User: The target is an RCK C-terminal domain-containing protein from Actinomycetes.

Target sequence: MLPADCGPHAMQVADRRYRWYMNVEVTPLPGIGTRKDFVLSSGRRVGVVTHRDGHTDLIVSKADDPDACAASLPLTTEEAAALSNLLGAPQLVAQLEEEHRDLPGIRTKQLYIKDGSRYDGQTLGDTGMRTRTGVSIVAVMRAGQVSPSPNPDFTFTGGDLLVAVGTPDGLAAAAKILANG

Starting minibinder: MPFPLFSEESAERHSAAFRRFLRENGVALPDGEPAWVTPFERDIHLRVFRVIARQLVEQNGETPELREILQ

This is the structural model for those sequences.
């Protein structure tokens, strides 16, 4: 099975009135799925093809021809979810660190719910996070989707990335809770 | 010592506006009242809403509804 092609039909979006580097173009691919892409500051086109069965191809154009495919990397649903969190979480954490800079002693950290770990399938409330550590879980990222301000009955799934705000000691304690219980 | 960005009066107004805007833009939020325990925790979470709202503006462009929320 060949990976989804970058397709010349959808690579022509460089000349519009939108924000130049951040305008995502969406192209239906009949019989296949949907391509979403944009042009990087380097001039390459990068994007994804999401197939009807849900799997994703990551596509990259040639450096000197944004209409020519240089690579197509198939990703399973789990791999795409993990990549989404890897790309998105540092940006969110950095912005929150900046936003909270005037709060002395408060840090923002990424914590994870590992597959099959103690809290996989359990709720935020089950961890006792606030009372045990003073840490506030301000967001959960799942497959690149952000769920801010989760309530105590929010149920974790393995692979969830938790954005946690608290003191360094509290954050260290929170990490231990998620690892051991 | 907390430095609240959102006063008690503005915090309620902004919380409602942020939650409405985020829901309308596909962000999953809990139903019902926020479970924040202290004014300090509330301020932290409102700052999170503000960050996410700014990201949506950068990605999707400004809308009239967003102008009202971010001032």
């Amino acid at each position: 099975m060949l990976p989804a092609d970058c397709g010349p039909h959808a690579m022509q979006v460089a000349d519009r009135r939108y924000r130049w580097y951040m305008n995502v173009e969406v192209t239906p691919l009949p019989g296949i799925g949907t391509r979403k892409d944009f042009v990087l500051s380097s001039g390459r086109r990068v994007g994804v093809v999401t197939h009807r069965d849900g799997h994703t191809d990551l596509i990259v154009s040639k450096a000197d021809d944004p209409d020519a495919c240089a690579a197509s990397l198939p990703l399973t649903t789990e791999e795409a979810a993990a990549l989404s969190n890897l790309l998105g979480a540092p940006q969110l954490v950095a912005q929150l660190e900046e936003e909270h800079r005037d709060l002395p002693g408060i840090r923002t950290k990424q914590l994870y719910i590992k597959d099959g770990s103690r809290y996989d399938g359990q709720t935020l409330g089950d961890t006792g996070m606030r009372t045990r550590t003073g840490v506030s879980i301000v967001a959960v990222m799942r497959a690149g989707q952000v769920s801010p301000s989760p309530n105590p009955d929010f149920t974790f799934t393995g692979g969830d990335l938790l954005v946690a705000v608290g003191t360094p000691d509290g954050l260290a304690a929170a990490a231990k809770i998620l690892a051991n219980g | 010592m907390p430095f609240p960005l959102f006063s008690e009066e503005s915090a309620e107004r902004h919380s409602a506006a942020f939650r409405r805007f985020l829901r309308e833009n596909g962000v999953a939020l809990p139903d019902g009242e926020p479970a924040w325990v202290t004014p300090f925790e509330r301020d932290i979470h409102l700052r999170v809403f503000r960050v996410i709202a700014r990201q949506l503006v950068e990605q999707n462009g400004e809308t009239p509804e967003l102008r009202e929320i971010l001032q």

Advisor: All structures and binding changes here are a computational model's predictions, not measurements.

User: What does M1A+I44N+H45S+R47K do to the binder?

Advisor: It scores far below the starting design, which remains the parent sequence. In the parent's second helix, I44 packs against target V165, H45 hydrogen-bonds to target S136 and S149, and R47 forms a salt bridge with target D102. The mutant has no reliable pose, so no single loss can be blamed.

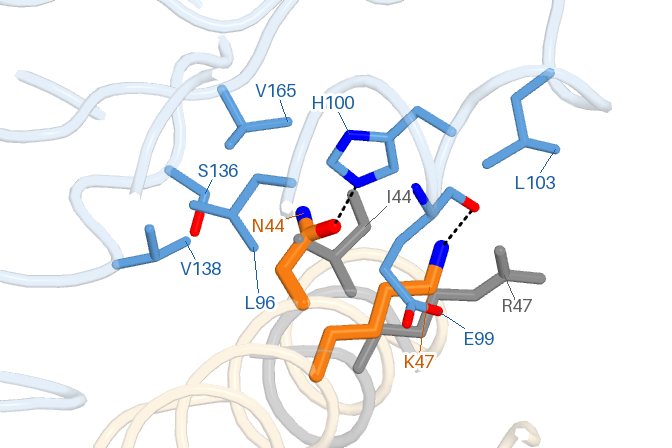
R47K and I44N near target E99, H100 and V165, with old side chains gray, new ones orange and target residues blue. Each close-up shows one of several predicted models, with close polar atoms joined by dashes; only those that persist from model to model count as bonds in the text.

User: And E41A+R54K+Q55D, all in helix 2?

Advisor: This is predicted to weaken binding greatly. Alanine cannot keep E41's salt bridge to target R130, while the other edits alter the partners of target E99 and Q95. Disrupted polar pairing is plausible, though the mutant's placement is uncertain.

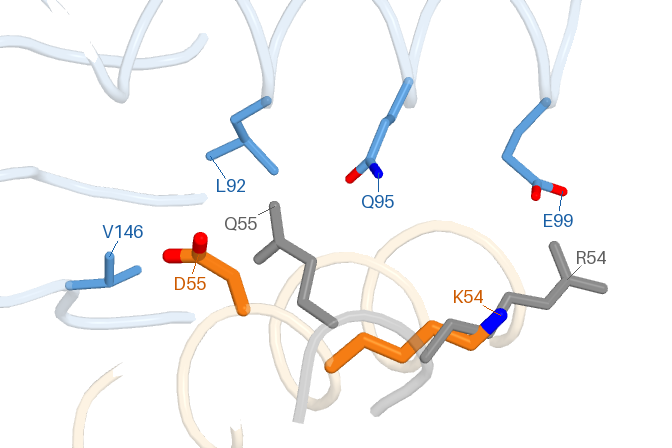
Q55D and R54K with target Q95 and E99.

User: How about F3V+L22Q+A28Y+F49M?

Advisor: It scores below the parent sequence. F49's ring lies against target P148 and S149, whereas M49 meets target V138. Q22 gains a hydrogen bond to target S149, but the binder shifts and its loop residues V27 and L29 leave P148, which may outweigh that gain.

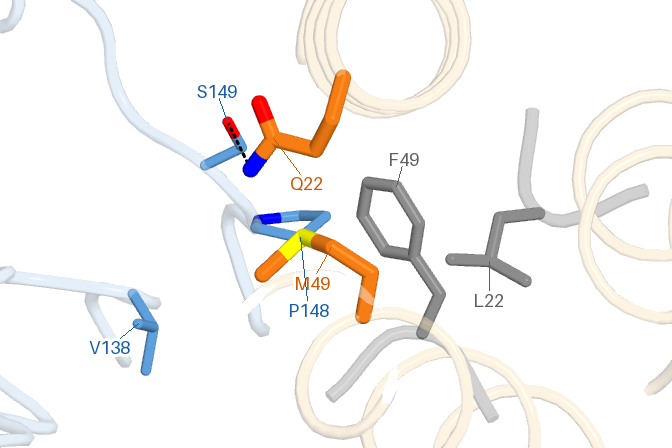
F49M and L22Q with target V138, P148 and S149.

User: What happens with L5I+L22F+H45Y+R47D?

Advisor: Predicted binding falls sharply, and no dependable pose emerges. Binder R47 normally hydrogen-bonds to the backbone of target E99 and pairs with D102, so aspartate probably suits this acidic patch poorly.

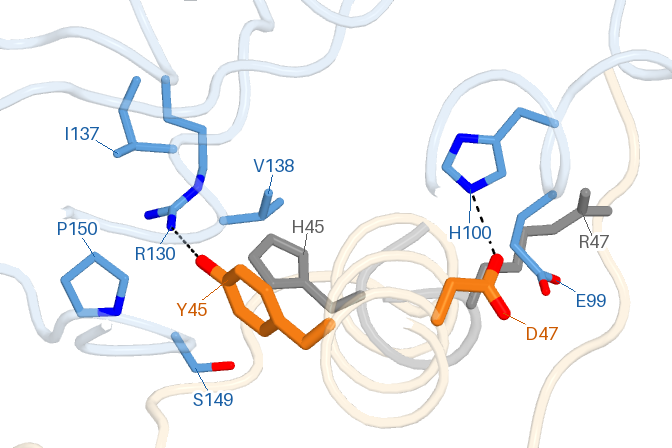
H45Y and R47D with target E99, H100, V138 and S149.

User: And R47M+R50H+I52V+R54N?

Advisor: The mutant scores far below the parent sequence. It removes the arginines bridging to target E99 and D102 and shortens I52, which rests on target P148. Lost charge pairing is a likely cause, but the new contacts are unresolved.

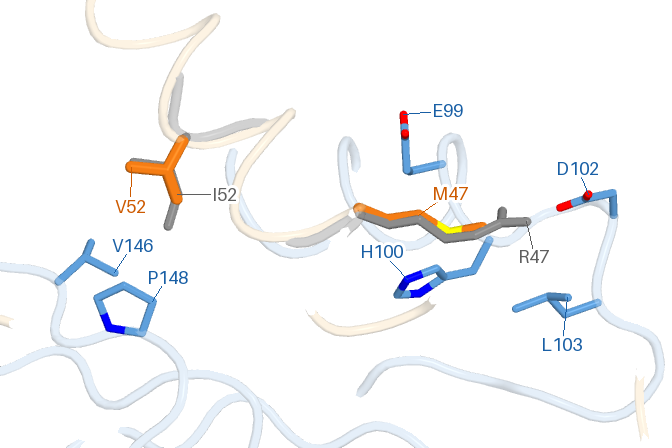
R47M and I52V laid onto the earlier pose, with target E99, D102 and P148.

User: What about L5F+L29A+F40M?

Advisor: These edits are predicted to weaken binding. F5 reaches target G88 in a shifted pose, but A29 gives up target P148, and M40 loses F40's packing against target L103 and I106. The new contact apparently cannot repay those nonpolar losses.

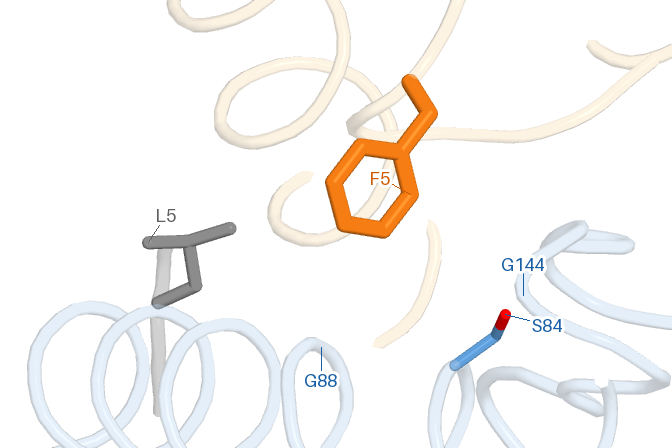
L5F with target S84, G88 and G144, the old binder laid onto the new pose.

User: How does H45L+R47E+V48A+E58F fare?

Advisor: It scores far lower and cannot be placed with confidence. Leucine lacks H45's hydrogen-bonding groups, glutamate reverses R47's charge, and alanine trims V48, which touches target L96 and V138. Their effects cannot be separated.

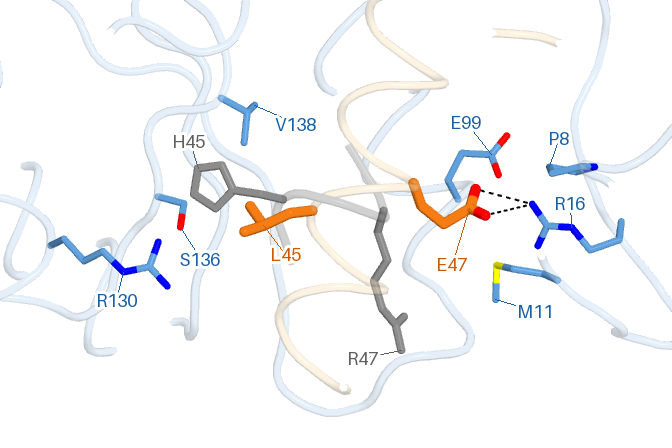
R47E and H45L with target E99, R130, S136 and V138.

User: And M1R+R47E+F49L+I52L?

Advisor: Binding is predicted to be much weaker. Both leucines still meet target P148, but E47 sits near target E99, suggesting repulsion between like charges. Binder V51 also loses its packing against target L96 and E99.

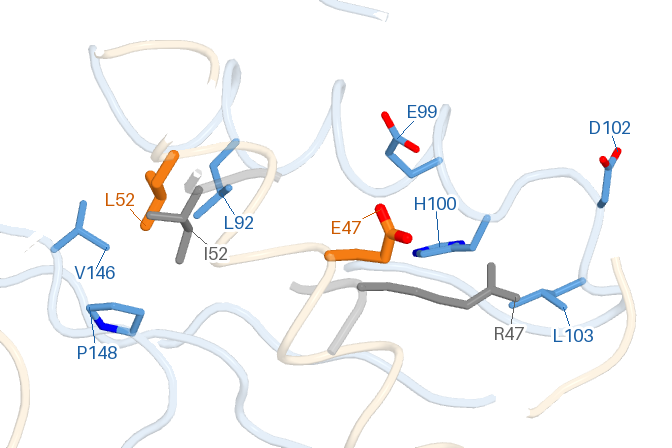
R47E and I52L with target E99, D102, V146 and P148.

User: What does H45L+R47V do?

Advisor: It scores far below the parent sequence, without a trustworthy pose. Neither side chain can make its predecessor's polar bonds to the target serines or D102, so a large drop can occur without charge reversal.

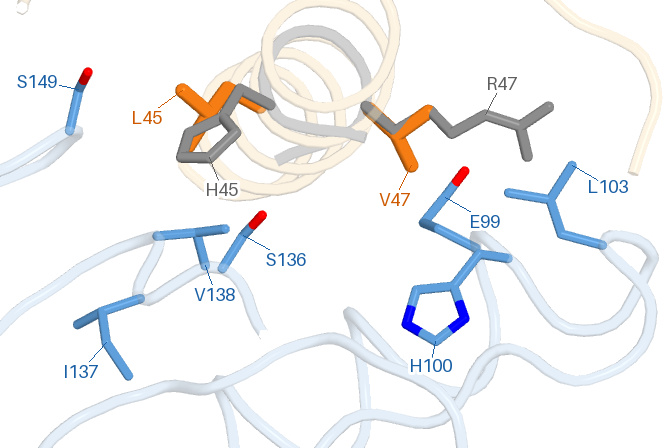
R47V and H45L with target E99, H100, S136 and S149.

User: And V37P+V57A?

Advisor: This mutant scores above the parent sequence and replaces it. P37 rests against target R130 as valine does, and binder position 57 has no lasting contact either way. The contacts don't explain the gain, though proline may stiffen the loop before helix 2.

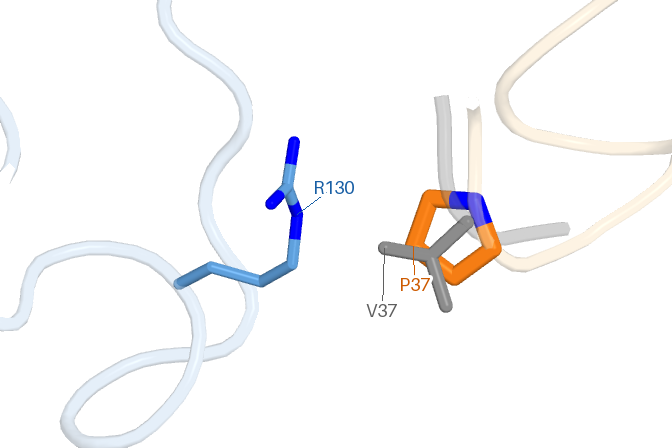
V37P with target R130.

User: How about F3L+P30K+V51T?

Advisor: It is predicted to weaken binding substantially. The loop edits remove F3's contacts with target D102 and L103 and P30's with target N151. The more polar T51 keeps target Q95 and L96 but loses E99. The binder shifts and its loop leaves target P148, suggesting lost anchoring.

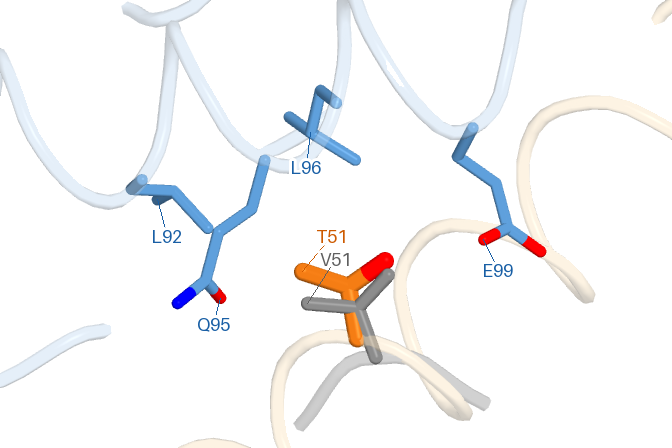
V51T with target Q95, L96 and E99.

User: What happens with E41N+R47D+Q55V?

Advisor: The score drops far below that of the parent sequence. The pose is uncertain, but the edits remove the charges that pair with target R130 and D102, a plausible cause.

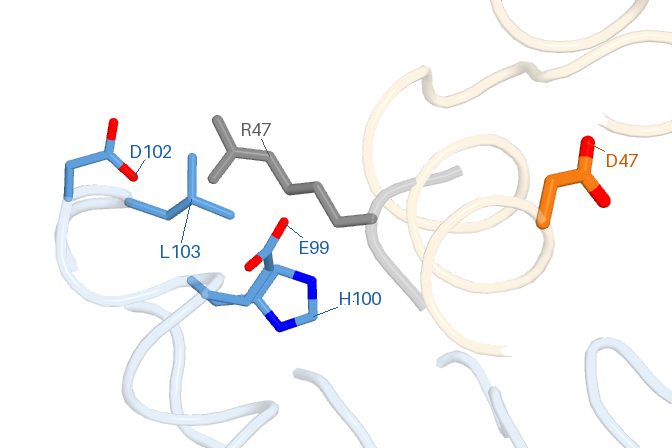
R47D laid onto the earlier pose, with target E99, H100, D102 and L103.

User: And M1P+A28P+V48A?

Advisor: It is predicted to strengthen binding and becomes the parent sequence. In the loop, P28 gains packing against target Q145, while P1 makes no stable contact. The smaller A48 keeps target V138 but loses L96, and binder I52 now reaches target V146. The added packing may help, though no edit is isolated.

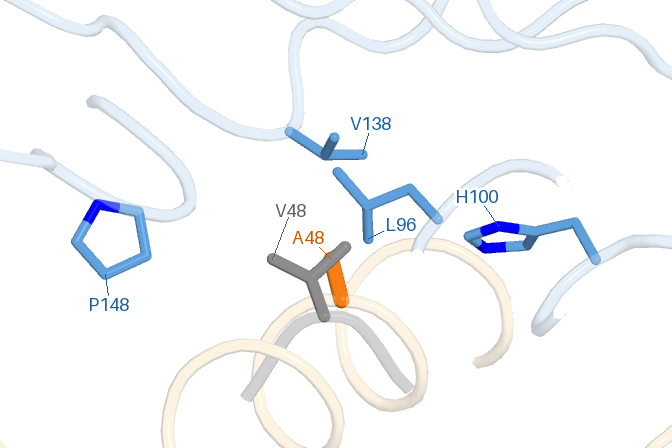
V48A with target L96 and V138.

User: What about P37T+A48V+V51H?

Advisor: It scores about level with the parent sequence, which stays. T37 only grazes target R130, V48 regains target L96, and H51 adds a hydrogen bond to target Q95. Gains and losses may cancel.

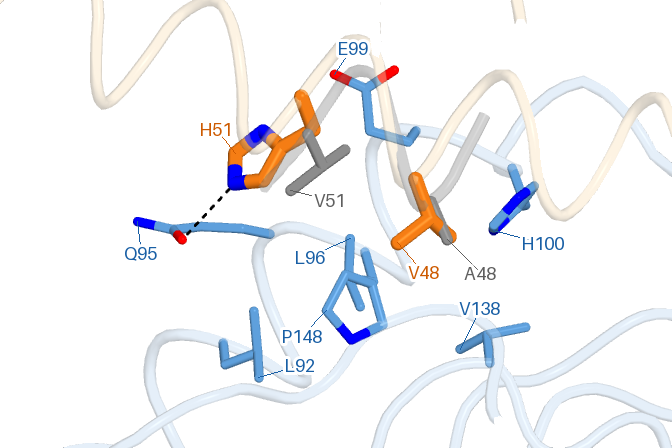
V51H and A48V with target Q95, L96 and V138.

User: How does P2N+V51F fare?

Advisor: It scores lower. Binder position 2 stays peripheral, and F51 meets target Q95, L96 and E99 just as valine does. Packing of binder R47 against E99 and I52 against target V146 disappears, perhaps because the bulky ring alters how the helix sits.

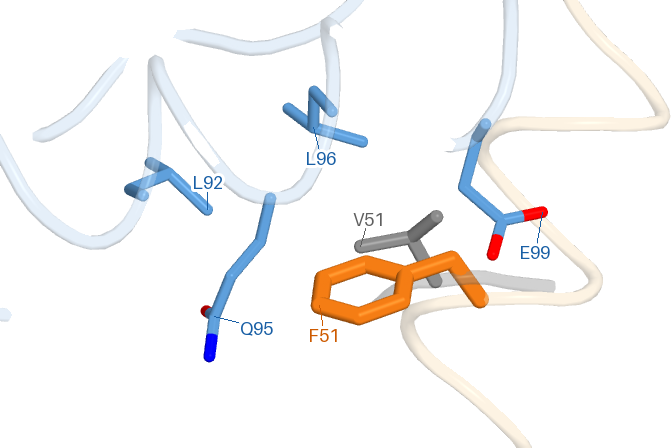
V51F with target Q95, L96 and E99.

User: And L5P+F49W+Q55I?

Advisor: Predicted binding weakens. W49 hydrogen-bonds to target S149 but leaves P148, I55 packs against target Q91, L92 and Q95, and P5 has no persistent contact. These changes give no clear reason for the decline.

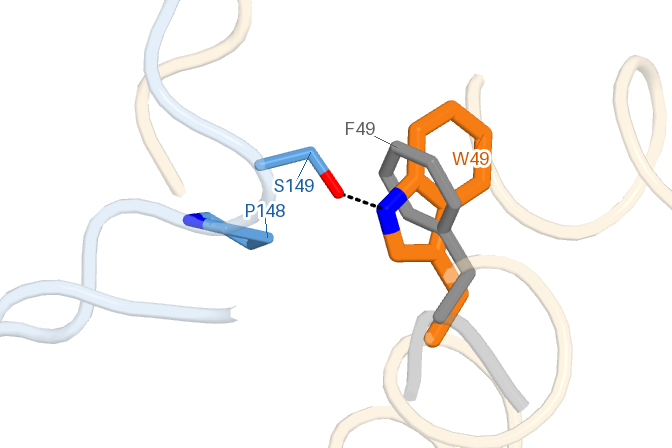
F49W with target P148 and S149.

User: What does P2Q+L29D+R50N+I52Y do?

Advisor: It scores far below the parent sequence. Y52 retains target V146 and P148, but N50 loses the salt bridge to target E99, and the charged D29 abandons P148. Binder V27 and P30 also detach as the pose moves, so both charge pairing and loop packing may contribute.

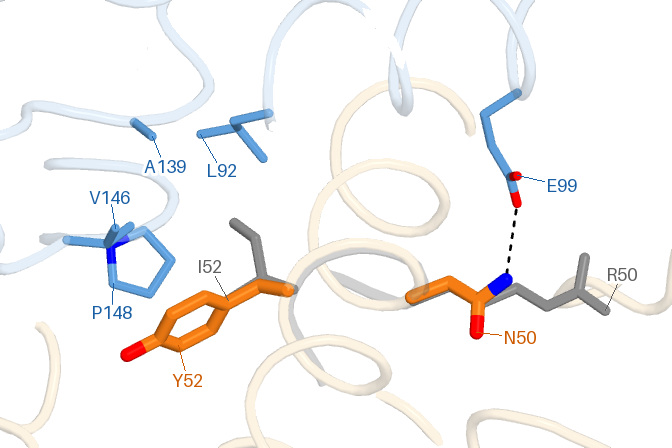
I52Y and R50N with target E99, V146 and P148.

User: And L22F+F40L+H45F+F49E?

Advisor: This is predicted to strengthen binding and becomes the parent sequence. F22 in helix 1 packs against target P148, which leucine only brushes, and L40 meets target L103 instead of I106. F45 gives up a hydrogen bond to target S149 but extends its packing to I137, while E49 leaves P148 and hydrogen-bonds to S149. The edits may compensate for one another, with F22 covering the proline and E49 satisfying the serine.

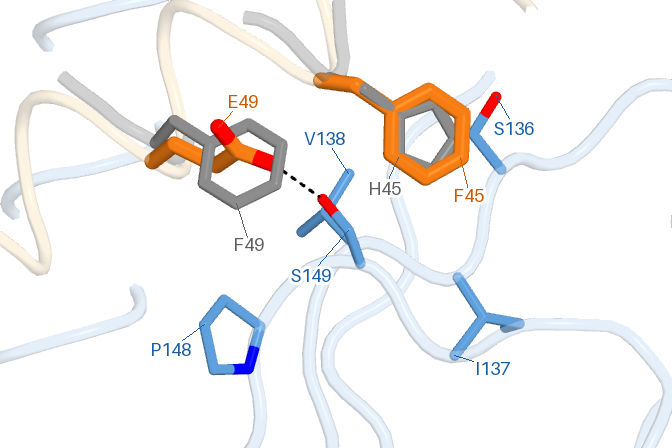
H45F and F49E with target S136, I137, V138, P148 and S149.

User: Which design is best overall?

Advisor: That mutant, which scores far above the start. It carries V37P+V57A, M1P+A28P+V48A and L22F+F40L+H45F+F49E.

Final sequence: PPFPLFSEESAERHSAAFRRFFRENGVPLPDGEPAWPTPLERDIFLRAERVIARQLAEQNGETPELREILQ

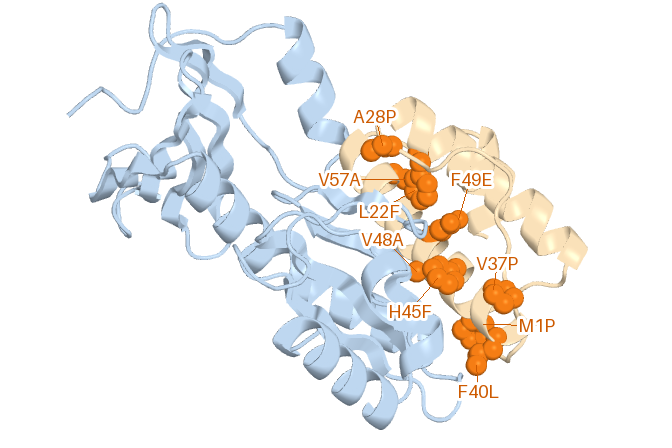
The final complex, target pale blue and binder pale orange, with side chains that differ from the start as orange spheres.

User: What does this target want from a binder?

Advisor: The predictions favor complementary charges along helix 2: R47 and R50 facing target D102 and E99, and E41 facing target R130. Every mutant replacing R47 scores far lower, though each carries other edits too.

They also favor nonpolar packing: I44 against target V165, F45 across target S136 to V138, a small residue at 48 over V138, V51 against target L96, and I52 against target V146 and P148. Binder F22, V27 and L29 surround P148, while P30 and P37 meet target N151 and R130. Position 49 can be polar and bond to target S149, at least alongside F22 and F45.

The predictions argue against acidic side chains near target E99 and D102, removing the salt bridges, and edits that pull the binder's loop away from target P148 and N151.